Side-chain edits in a minibinder against a DUF4097 domain-containing protein

The target is a bacterial DUF4097 domain-containing protein.

Target sequence: MIAAMATARATALPSGRPRLRVATRSGSVRLVAEERADILFETRKPWIVDVRVDGDGVVWPELDRDSRSLEVRCPRGTGVVVGTASGSVALEGEFGHVSVSTESGTIRLDRAESADLRSSSGSIEVEGCGERCRVSTQSGKAVIGAAGATEVDTVSGSIVLEGAAGGVRARSASGSVEVRTTGKHDVAVETLSGKVRVRVPTEVKPAAALKSLSGRRVFDCEAGSDCCVAVRTMSGSIEVIPD

Starting binder sequence: GREFRRRARALARRFEARLREVFRRYHEFRMRNIANPSGEAEEARRTDRLVEATLDSFYAQYEEIKRQ

Predicted complex (target, then binder):
């Protein structure tokens, strides 16, 4: 079965950086940042309203309740705000500032200048973020590749920071926390239970503040004051080791 | 021993429930304000303070249980 696609094109472009807002209730949302000058919306259901420019050149589509999926192609560097109740959100390519909120579903982001990603459930994955990256979920895994300042909060699930170049603040009630830092800024991890591992480049000599009320604490780096690694947990092991 | 583990486990469940409520409140704020993000920075700071205070409180309670 081949479903007909409906398309709409925003022909008004704002001066400066494009901005895009998407609000929907269900279905998947896929945004693709690519080389283009306009914004293209594609969906399986026809919609009865034109795409509108709201204020200073912001493009805001009006989405019906029954949208199964929405694909949006936009210029590189577009600023994005997405709100949905359900469905996965995928942002492919390179964006400006990205803000995504959903109650369920996976949030996947390739690259942004900065990000604020929040879900009640589901995993959040970020490949790269130039500046600040903030991630919050109640369950599921949070994985952040290369990023500047990083703040991650979860209740359950794992946190993996694969290349933190800025300060790190990670907080969880349960689940493991793994942080690979460049060691140029401080790392703070707070959890109730689960294993915490912080990997620091061998040439970096951190000061460590490790508190575990029950569990093993390992500090296998050469001590110094290049940065501070602070880890607090009630139970579970803590490792701060060379990378 | 066995009484310590029982009390510690009960404390952990209360802590997780409290964090879920704190994050639920923040998520609801974000959903109400997705199209108009006024006040997000202040609400985020408020949430951070609540998480910090919650962690401090439960660490103190855990230490009390351990001493008994």
């Amino acid at each position: 079965m081949i479903a007909a696609m409906a398309t709409a094109r925003a022909t008004a472009l704002p001066s400066g950086r494009p901005r895009l807002r998407v609000a929907t209730r269900s279905g998947s949302v896929r945004l693709v940042a690519e080389e283009r000058a306009d914004i293209l919306f594609e969906t399986r259901k026809p919609w009865i309203v034109d795409v509108r420019v709201d204020g200073d050149g912001v493009v805001w589509p009006e989405l019906d309740r029954d949208s199964r999926s929405l694909e949006v192609r936009c210029p590189r560097g577009t600023g994005v705000v997405v709100g949905t109740a359900s469905g996965s959100v995928a942002l492919e390519g390179e964006f400006g500032h990205v803000s995504v909120s959903t109650e369920s579903g996976t949030i996947r982001l390739d690259r942004a200048e900065s990000a604020d990603l929040r879900s009640s459930s589901g995993s959040i994955e970020v490949e790269g973020c130039g500046e600040r990256c903030r991630v919050s979920t109640q369950s599921g895994k949070a994985v952040i590749g290369a990023a500047g300042a990083t703040e991650v909060d979860t209740v359950s699930g794992s946190i993996v920071l694969e290349g933190a170049a800025g300060g790190v603040r990670a907080r969880s009630a349960s689940g493991s926390v793994e942080v690979r830092t460049t060691g140029k800024h401080d790392v703070a991890v707070e959890t109730l239970s689960g294993k915490v591992r912080v990997r620091v480049p061998t040439e970096v000599k951190p000061a460590a503040a490790l508190k575990s009320l029950s569990g093993r604490r390992v500090f296998d780096c050469e001590a110094g004051s290049d940065c501070c690694v602070a880890v607090r947990t009630m139970s579970g092991s803590i490792e701060v080791i060379p990378d | 021993g066995r009484e310590f583990r029982r009390r510690a486990r009960a404390l952990a469940r209360r802590f997780e429930a409290r964090l879920r409520e704190v994050f639920r409140r923040y998520h609801e704020f974000r959903m109400r304000n997705i199209a108009n993000p006024s006040g997000e920075a202040e609400e985020a700071r408020r949430t951070d303070r609540l998480v910090e205070a919650t962690l401090d409180s439960f660490y103190a309670q855990y230490e009390e249980i351990k001493r008994q």

All structures and binding effects described here are predictions; none has been measured.

The first design puts alanine in place of Phe58, in the binder's second helix, and the modeled complex is greatly stabilized. Both side chains only graze the target, so direct contact explains little. Removing the ring may let the binder settle: its Arg30 gains a salt bridge to target Asp116, and its Asp48 to target Arg169. This design becomes the baseline, the best so far, on which further edits are made.

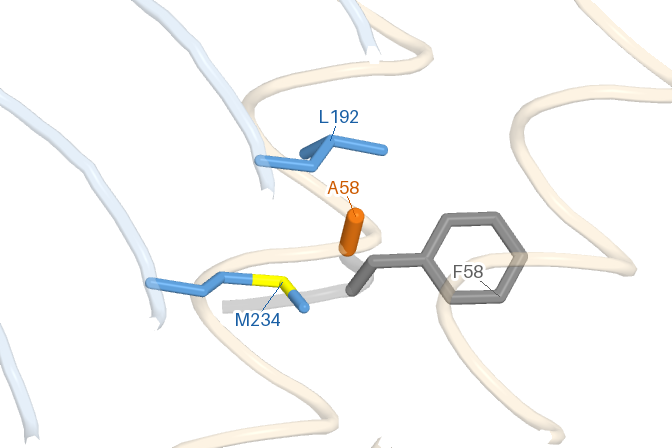
Alanine (orange) in place of binder Phe58 (gray), with target Leu192 and Met234 (blue). Throughout, dashed lines are the polar contacts of just the one model drawn; a bond that most other predictions lack is treated as absent in the text.

The model suggests that glutamate in place of first-helix Tyr26, with aspartate in place of second-helix Tyr59, greatly loosens binding. Glu26 pairs with target Arg118 and Arg134, and Asp59 with target Lys211. These salt bridges apparently cannot replace the tyrosines' packing and Tyr59's hydrogen bonds to the target backbone at Thr191 and Arg232. The baseline stands.

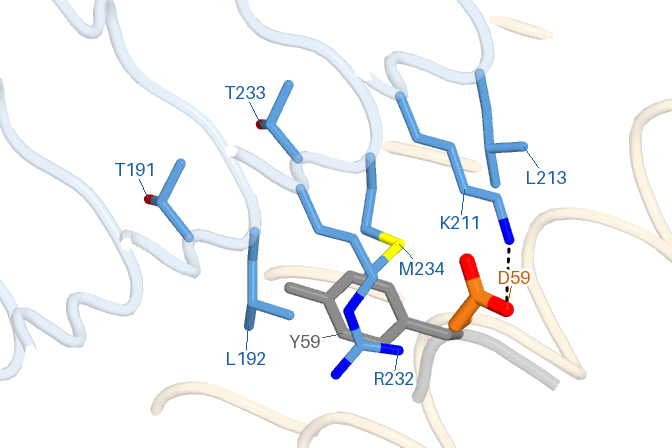
Aspartate in place of binder Tyr59, with target Thr191, Lys211 and Arg232.

Swapping in alanine in place of Arg20, in the first helix, is predicted to leave a weaker binder. Arginine lies against target Val155 and hydrogen-bonds to target Ser156, whereas alanine scarcely reaches the surface, which probably explains the loss. The edit is dropped.

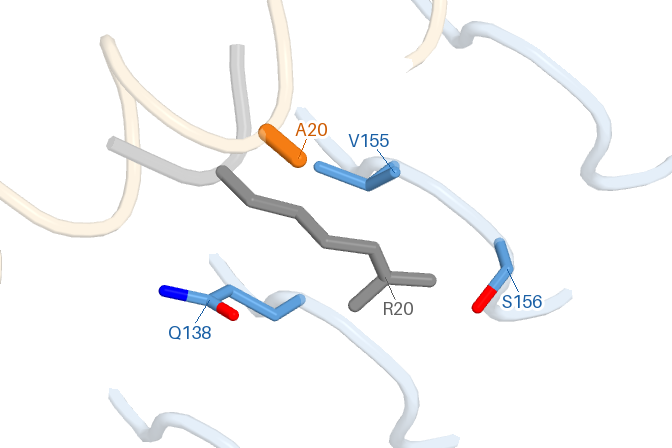
Alanine in place of binder Arg20, with target Gln138, Val155 and Ser156.

Methionine in place of first-helix Leu11, with glutamine in place of Tyr59, makes predicted binding weaker. Methionine preserves the contact with target Met234. Glutamine hydrogen-bonds to target Arg232 but lacks tyrosine's bonds to the backbone, and the binder shifts. Neither edit can be blamed alone, and neither is kept.

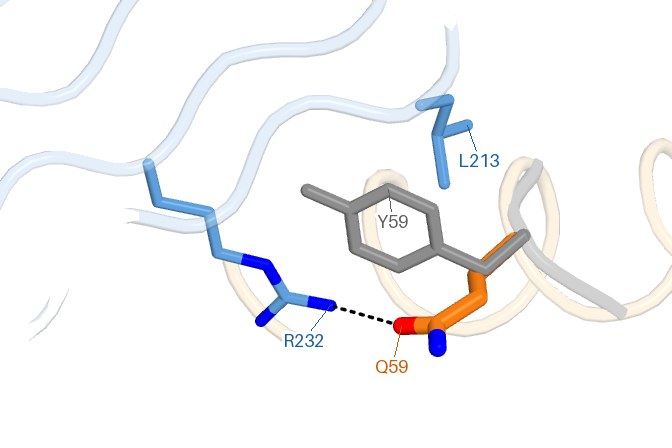
Glutamine in place of binder Tyr59, with target Leu213 and Arg232 and the old binder overlaid on the new pose.

When methionine in place of first-helix Leu19 is modeled, the complex is strongly destabilized. Leucine only brushes the target, while methionine rests on target Ala173 and Leu192, and binder Glu16 loses its packing against target Val155. These changes do not explain so large a penalty. Leucine stays.

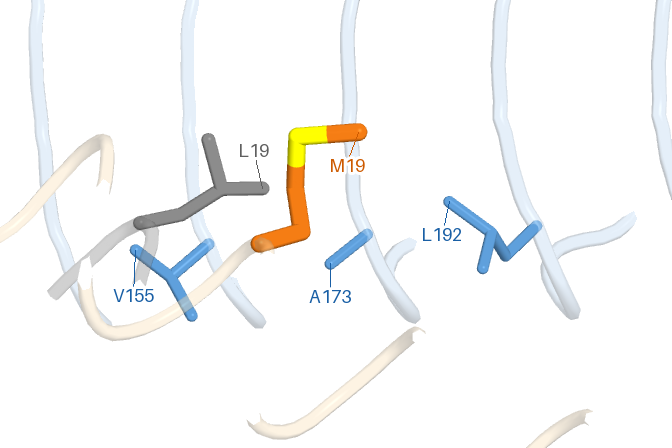
Methionine in place of binder Leu19, with target Val155, Ala173 and Leu192.

The modeled complex suggests that arginine in place of second-helix Asp48 loosens binding sharply. Aspartate forms salt bridges with target Arg169 and Arg171. Arginine pairs instead with target Glu151 but also approaches target Arg134, so a positive charge seems poorly suited to this arginine-rich patch. Aspartate is retained.

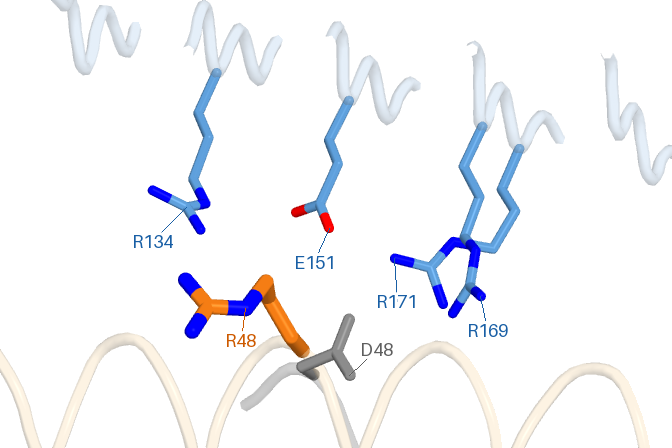
Arginine in place of binder Asp48, with target Arg134, Glu151, Arg169 and Arg171.

Putting valine in place of first-helix Glu16 is expected to give a weaker binder. Glutamate lies along target Val155 and Ala173 and hydrogen-bonds to target Ser174. The shorter valine has no polar tip and makes only glancing contact, the likely source of the loss. The baseline is unchanged.

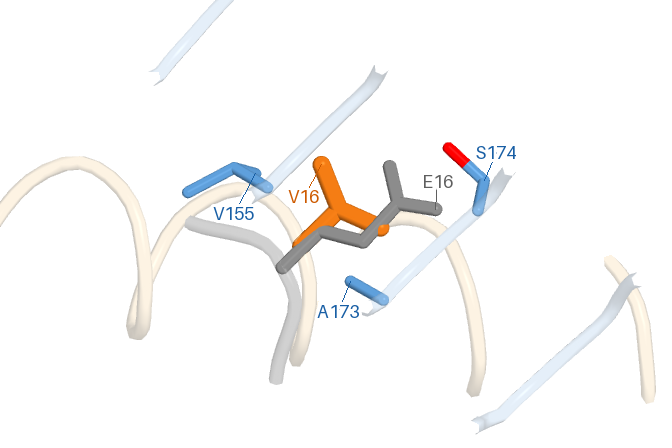
Valine in place of binder Glu16, with target Val155, Ala173 and Ser174.

Proline in place of Ile34, in the binder's loop, with serine in place of Asp48, makes computed binding much weaker. Isoleucine covers the target strand from Val81 to Gly83 and makes a backbone hydrogen bond with target Arg21; proline does neither. Serine reduces aspartate's salt bridges to a hydrogen bond with target Arg171. The binder adopts a different pose, and both edits are discarded.

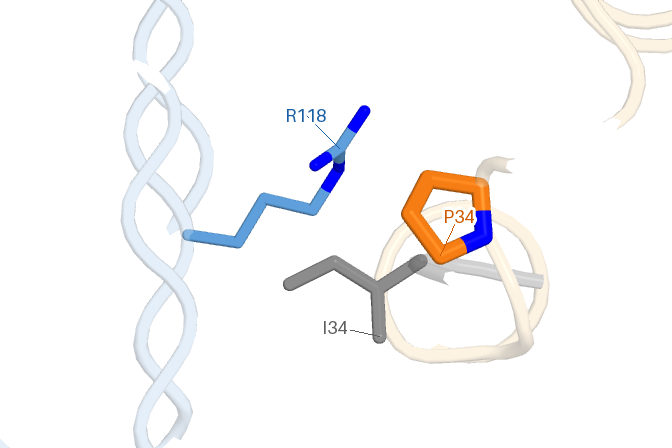
Proline in place of binder Ile34, with target Arg118 and the old binder overlaid on the new pose.

When leucine in place of first-helix Phe23 is modeled, the complex is stabilized. Phenylalanine contacts target Gln138, Asp153 and Val155, of which leucine keeps only Asp153. The contacts do not explain the gain, though a smaller side chain may fit this largely polar spot more easily. Leu23 joins the baseline.

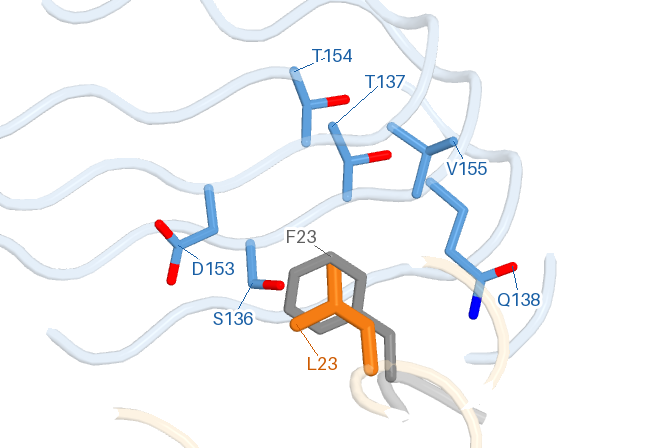
Leucine in place of binder Phe23, with target Gln138, Asp153 and Val155.

The model suggests that glutamine in place of Asp48, with threonine in place of Tyr59, greatly loosens binding. Neutral glutamine trades salt bridges for hydrogen bonds to target Arg171 and Glu190. Threonine meets target Leu213 but gives up tyrosine's bonds to the backbone, and the binder shifts. Either loss could matter, and neither edit is kept.

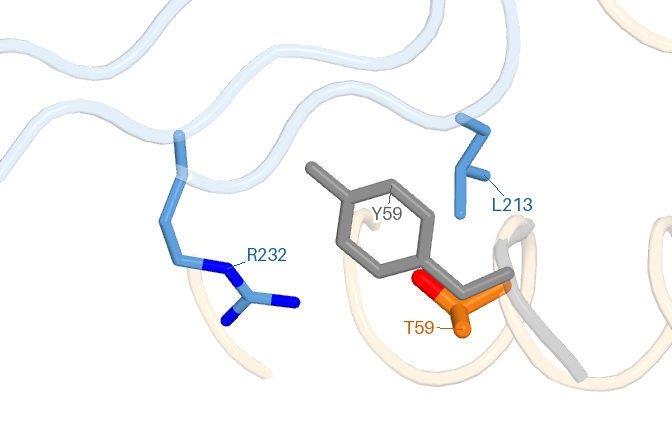
Threonine in place of binder Tyr59, with target Leu213 and Arg232 and the old binder overlaid on the new pose.

Introducing valine in place of both Phe4 and Tyr62, near the binder's two ends, is predicted to leave a weaker binder. Phe4 has little contact to lose. Val62 still touches target Leu213 and Met234 but cannot reproduce tyrosine's hydrogen bond to target Ser214, which may contribute. The baseline stands.

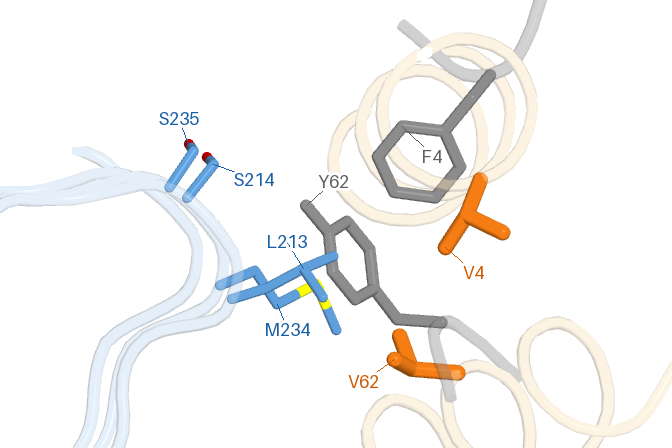
Valine in place of binder Phe4 and Tyr62, with target Leu213, Ser214 and Met234.

Arginine in place of first-helix Met31, with phenylalanine in place of Ile34, makes predicted binding much weaker. Arginine exchanges packing against target Thr84 and Ser101 for a salt bridge to target Glu103. Phenylalanine only skims the surface, the backbone hydrogen bond with target Arg21 disappears, and binder His27 loses target Thr102 and Glu103. The losses apparently outweigh the new bridge, and both edits are dropped.

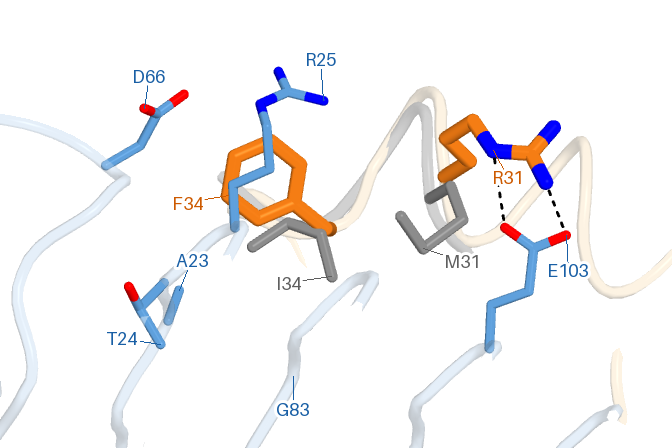
Arginine and phenylalanine in place of binder Met31 and Ile34, with target Ala23, Gly83 and Glu103 and the old binder overlaid on the new pose.

When arginine in place of Tyr26 and glutamate in place of Tyr59 are modeled, the complex is destabilized. Glu59 replaces tyrosine's hydrogen bonds with salt bridges to target Lys211 and Arg232. Arg26 gives up packing against target Arg118 and pairs with target Glu151 and Asp153, but may be repelled by nearby target Arg134, Arg169 and Arg171. The binder shifts, and this design is set aside.

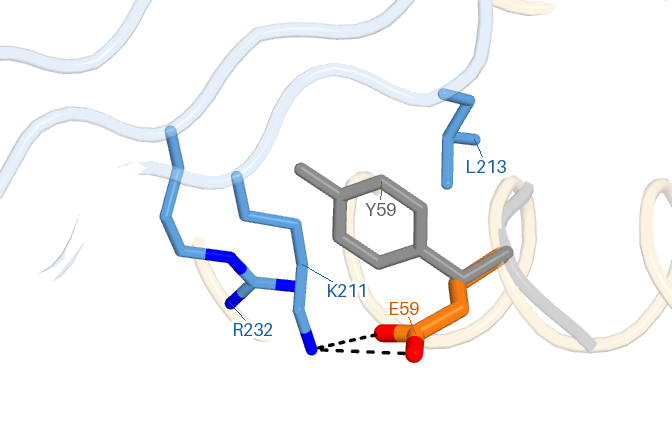
Glutamate in place of binder Tyr59, with target Lys211, Leu213 and Arg232 and the old binder overlaid on the new pose.

The modeled complex suggests that glutamine in place of first-helix Ala12, with tyrosine in place of Ile34, tightens binding. Where alanine hardly reaches, glutamine rests on target Met234 and hydrogen-bonds to target Ser235. Tyrosine spreads over target Val81 to Gly83, Ser101 and Arg118, and the backbone hydrogen bond moves from target Arg21 to Ser99. The binder shifts, bringing its Leu19 onto target Leu192. Longer reach at either position may help, and both edits enter the baseline.

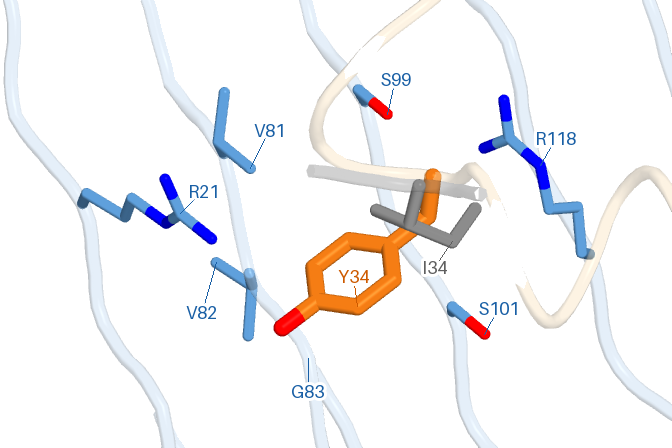
Tyrosine in place of binder Ile34, with target Val81 to Gly83, Ser99, Ser101 and Arg118 and the old binder overlaid on the new pose.

Swapping in isoleucine in place of first-helix Phe15 is expected to leave about as good a binder. Isoleucine engages target Leu192 more fully than the ring does, but binder Leu19 loses that same contact, so the changes may cancel. Phenylalanine stays.

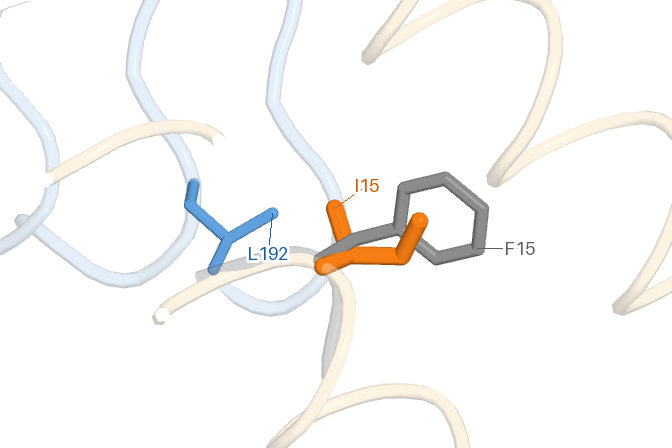
Isoleucine in place of binder Phe15, with target Leu192.

Asparagine in place of first-helix His27 makes essentially no difference to predicted binding. Histidine hydrogen-bonds to target Ser120 and Ser136, and asparagine to target Ser136, Gln138 and the backbone of Ser119. This polar patch seems to accept either partner. The baseline keeps histidine.

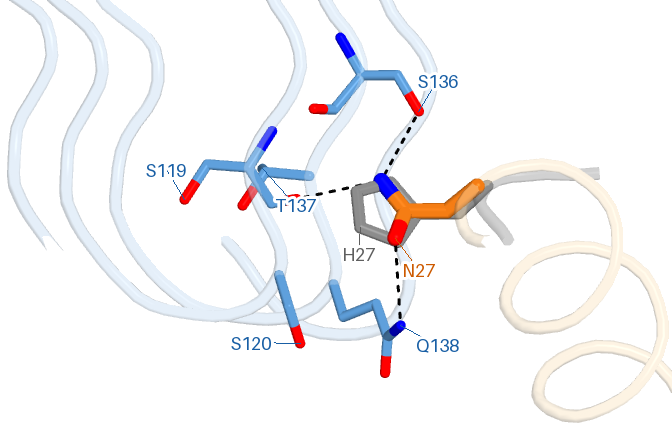
Asparagine in place of binder His27, with target Ser119, Ser120, Ser136 and Gln138.

When alanine in place of Arg20 and glutamate in place of Tyr59 are modeled, the complex is stabilized. Alanine gives up most contact with target Val155. Glutamate exchanges a hydrogen bond to the backbone of target Thr233 for salt bridges with target Lys211 and Arg232, while still touching target Leu213. Both edits appear in earlier designs that fare worse, so the baseline's shifted pose may change what these positions need. Their separate effects here are unknown, and both are kept.

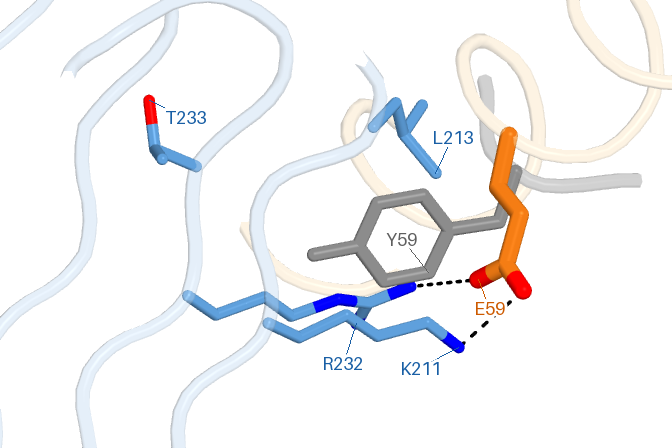
Glutamate in place of binder Tyr59, with target Lys211, Leu213, Arg232 and Thr233.

This design is the best overall, carrying Gln12, Ala20, Leu23, Tyr34, Ala58 and Glu59. Its interface is modeled with confidence, and it is predicted to bind far better than the starting design.

Final binder sequence: GREFRRRARALQRRFEARLAEVLRRYHEFRMRNYANPSGEAEEARRTDRLVEATLDSAEAQYEEIKRQ

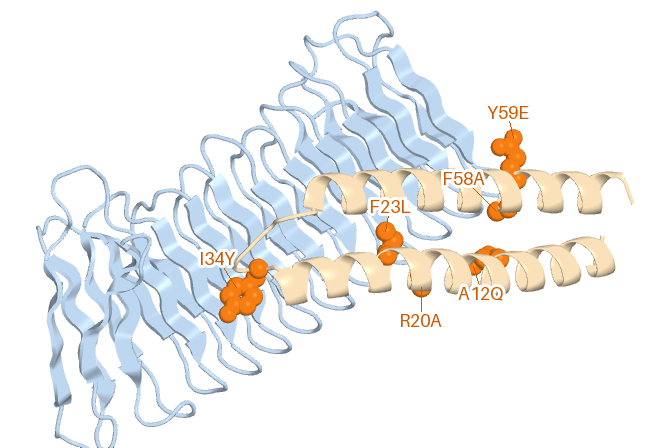
The final complex, with the target in pale blue, the binder in pale orange and side chains that differ from the start as orange spheres.

The predictions favor a binder that meets this target's basic residues with acids from its second helix: Asp48 against target Arg169 and Arg171, Asp56 against target Arg232 and, in the final pose, Glu59 against target Lys211 and Arg232. Along the first helix they favor nonpolar Leu11, Phe15 and Leu19 over the target loops bearing Met234, Leu192 and Ala173, and a hydrogen-bonding histidine or asparagine at position 27. Tyrosines at binder positions 26, 34 and 62 combine packing with hydrogen bonds, with Tyr34 favored in company with Gln12. Smaller side chains, leucine at 23 and alanine at 58, are preferred to phenylalanine.

The predictions argue against reversing the charge at binder position 48, methionine at 19 and valine at 16. Paired edits also caution against a neutral residue at 48, proline or phenylalanine at 34, and aspartate, glutamine or threonine at 59. A new salt bridge does not ensure better predicted binding, and an edit judged in one pose may deserve another test when the binder moves.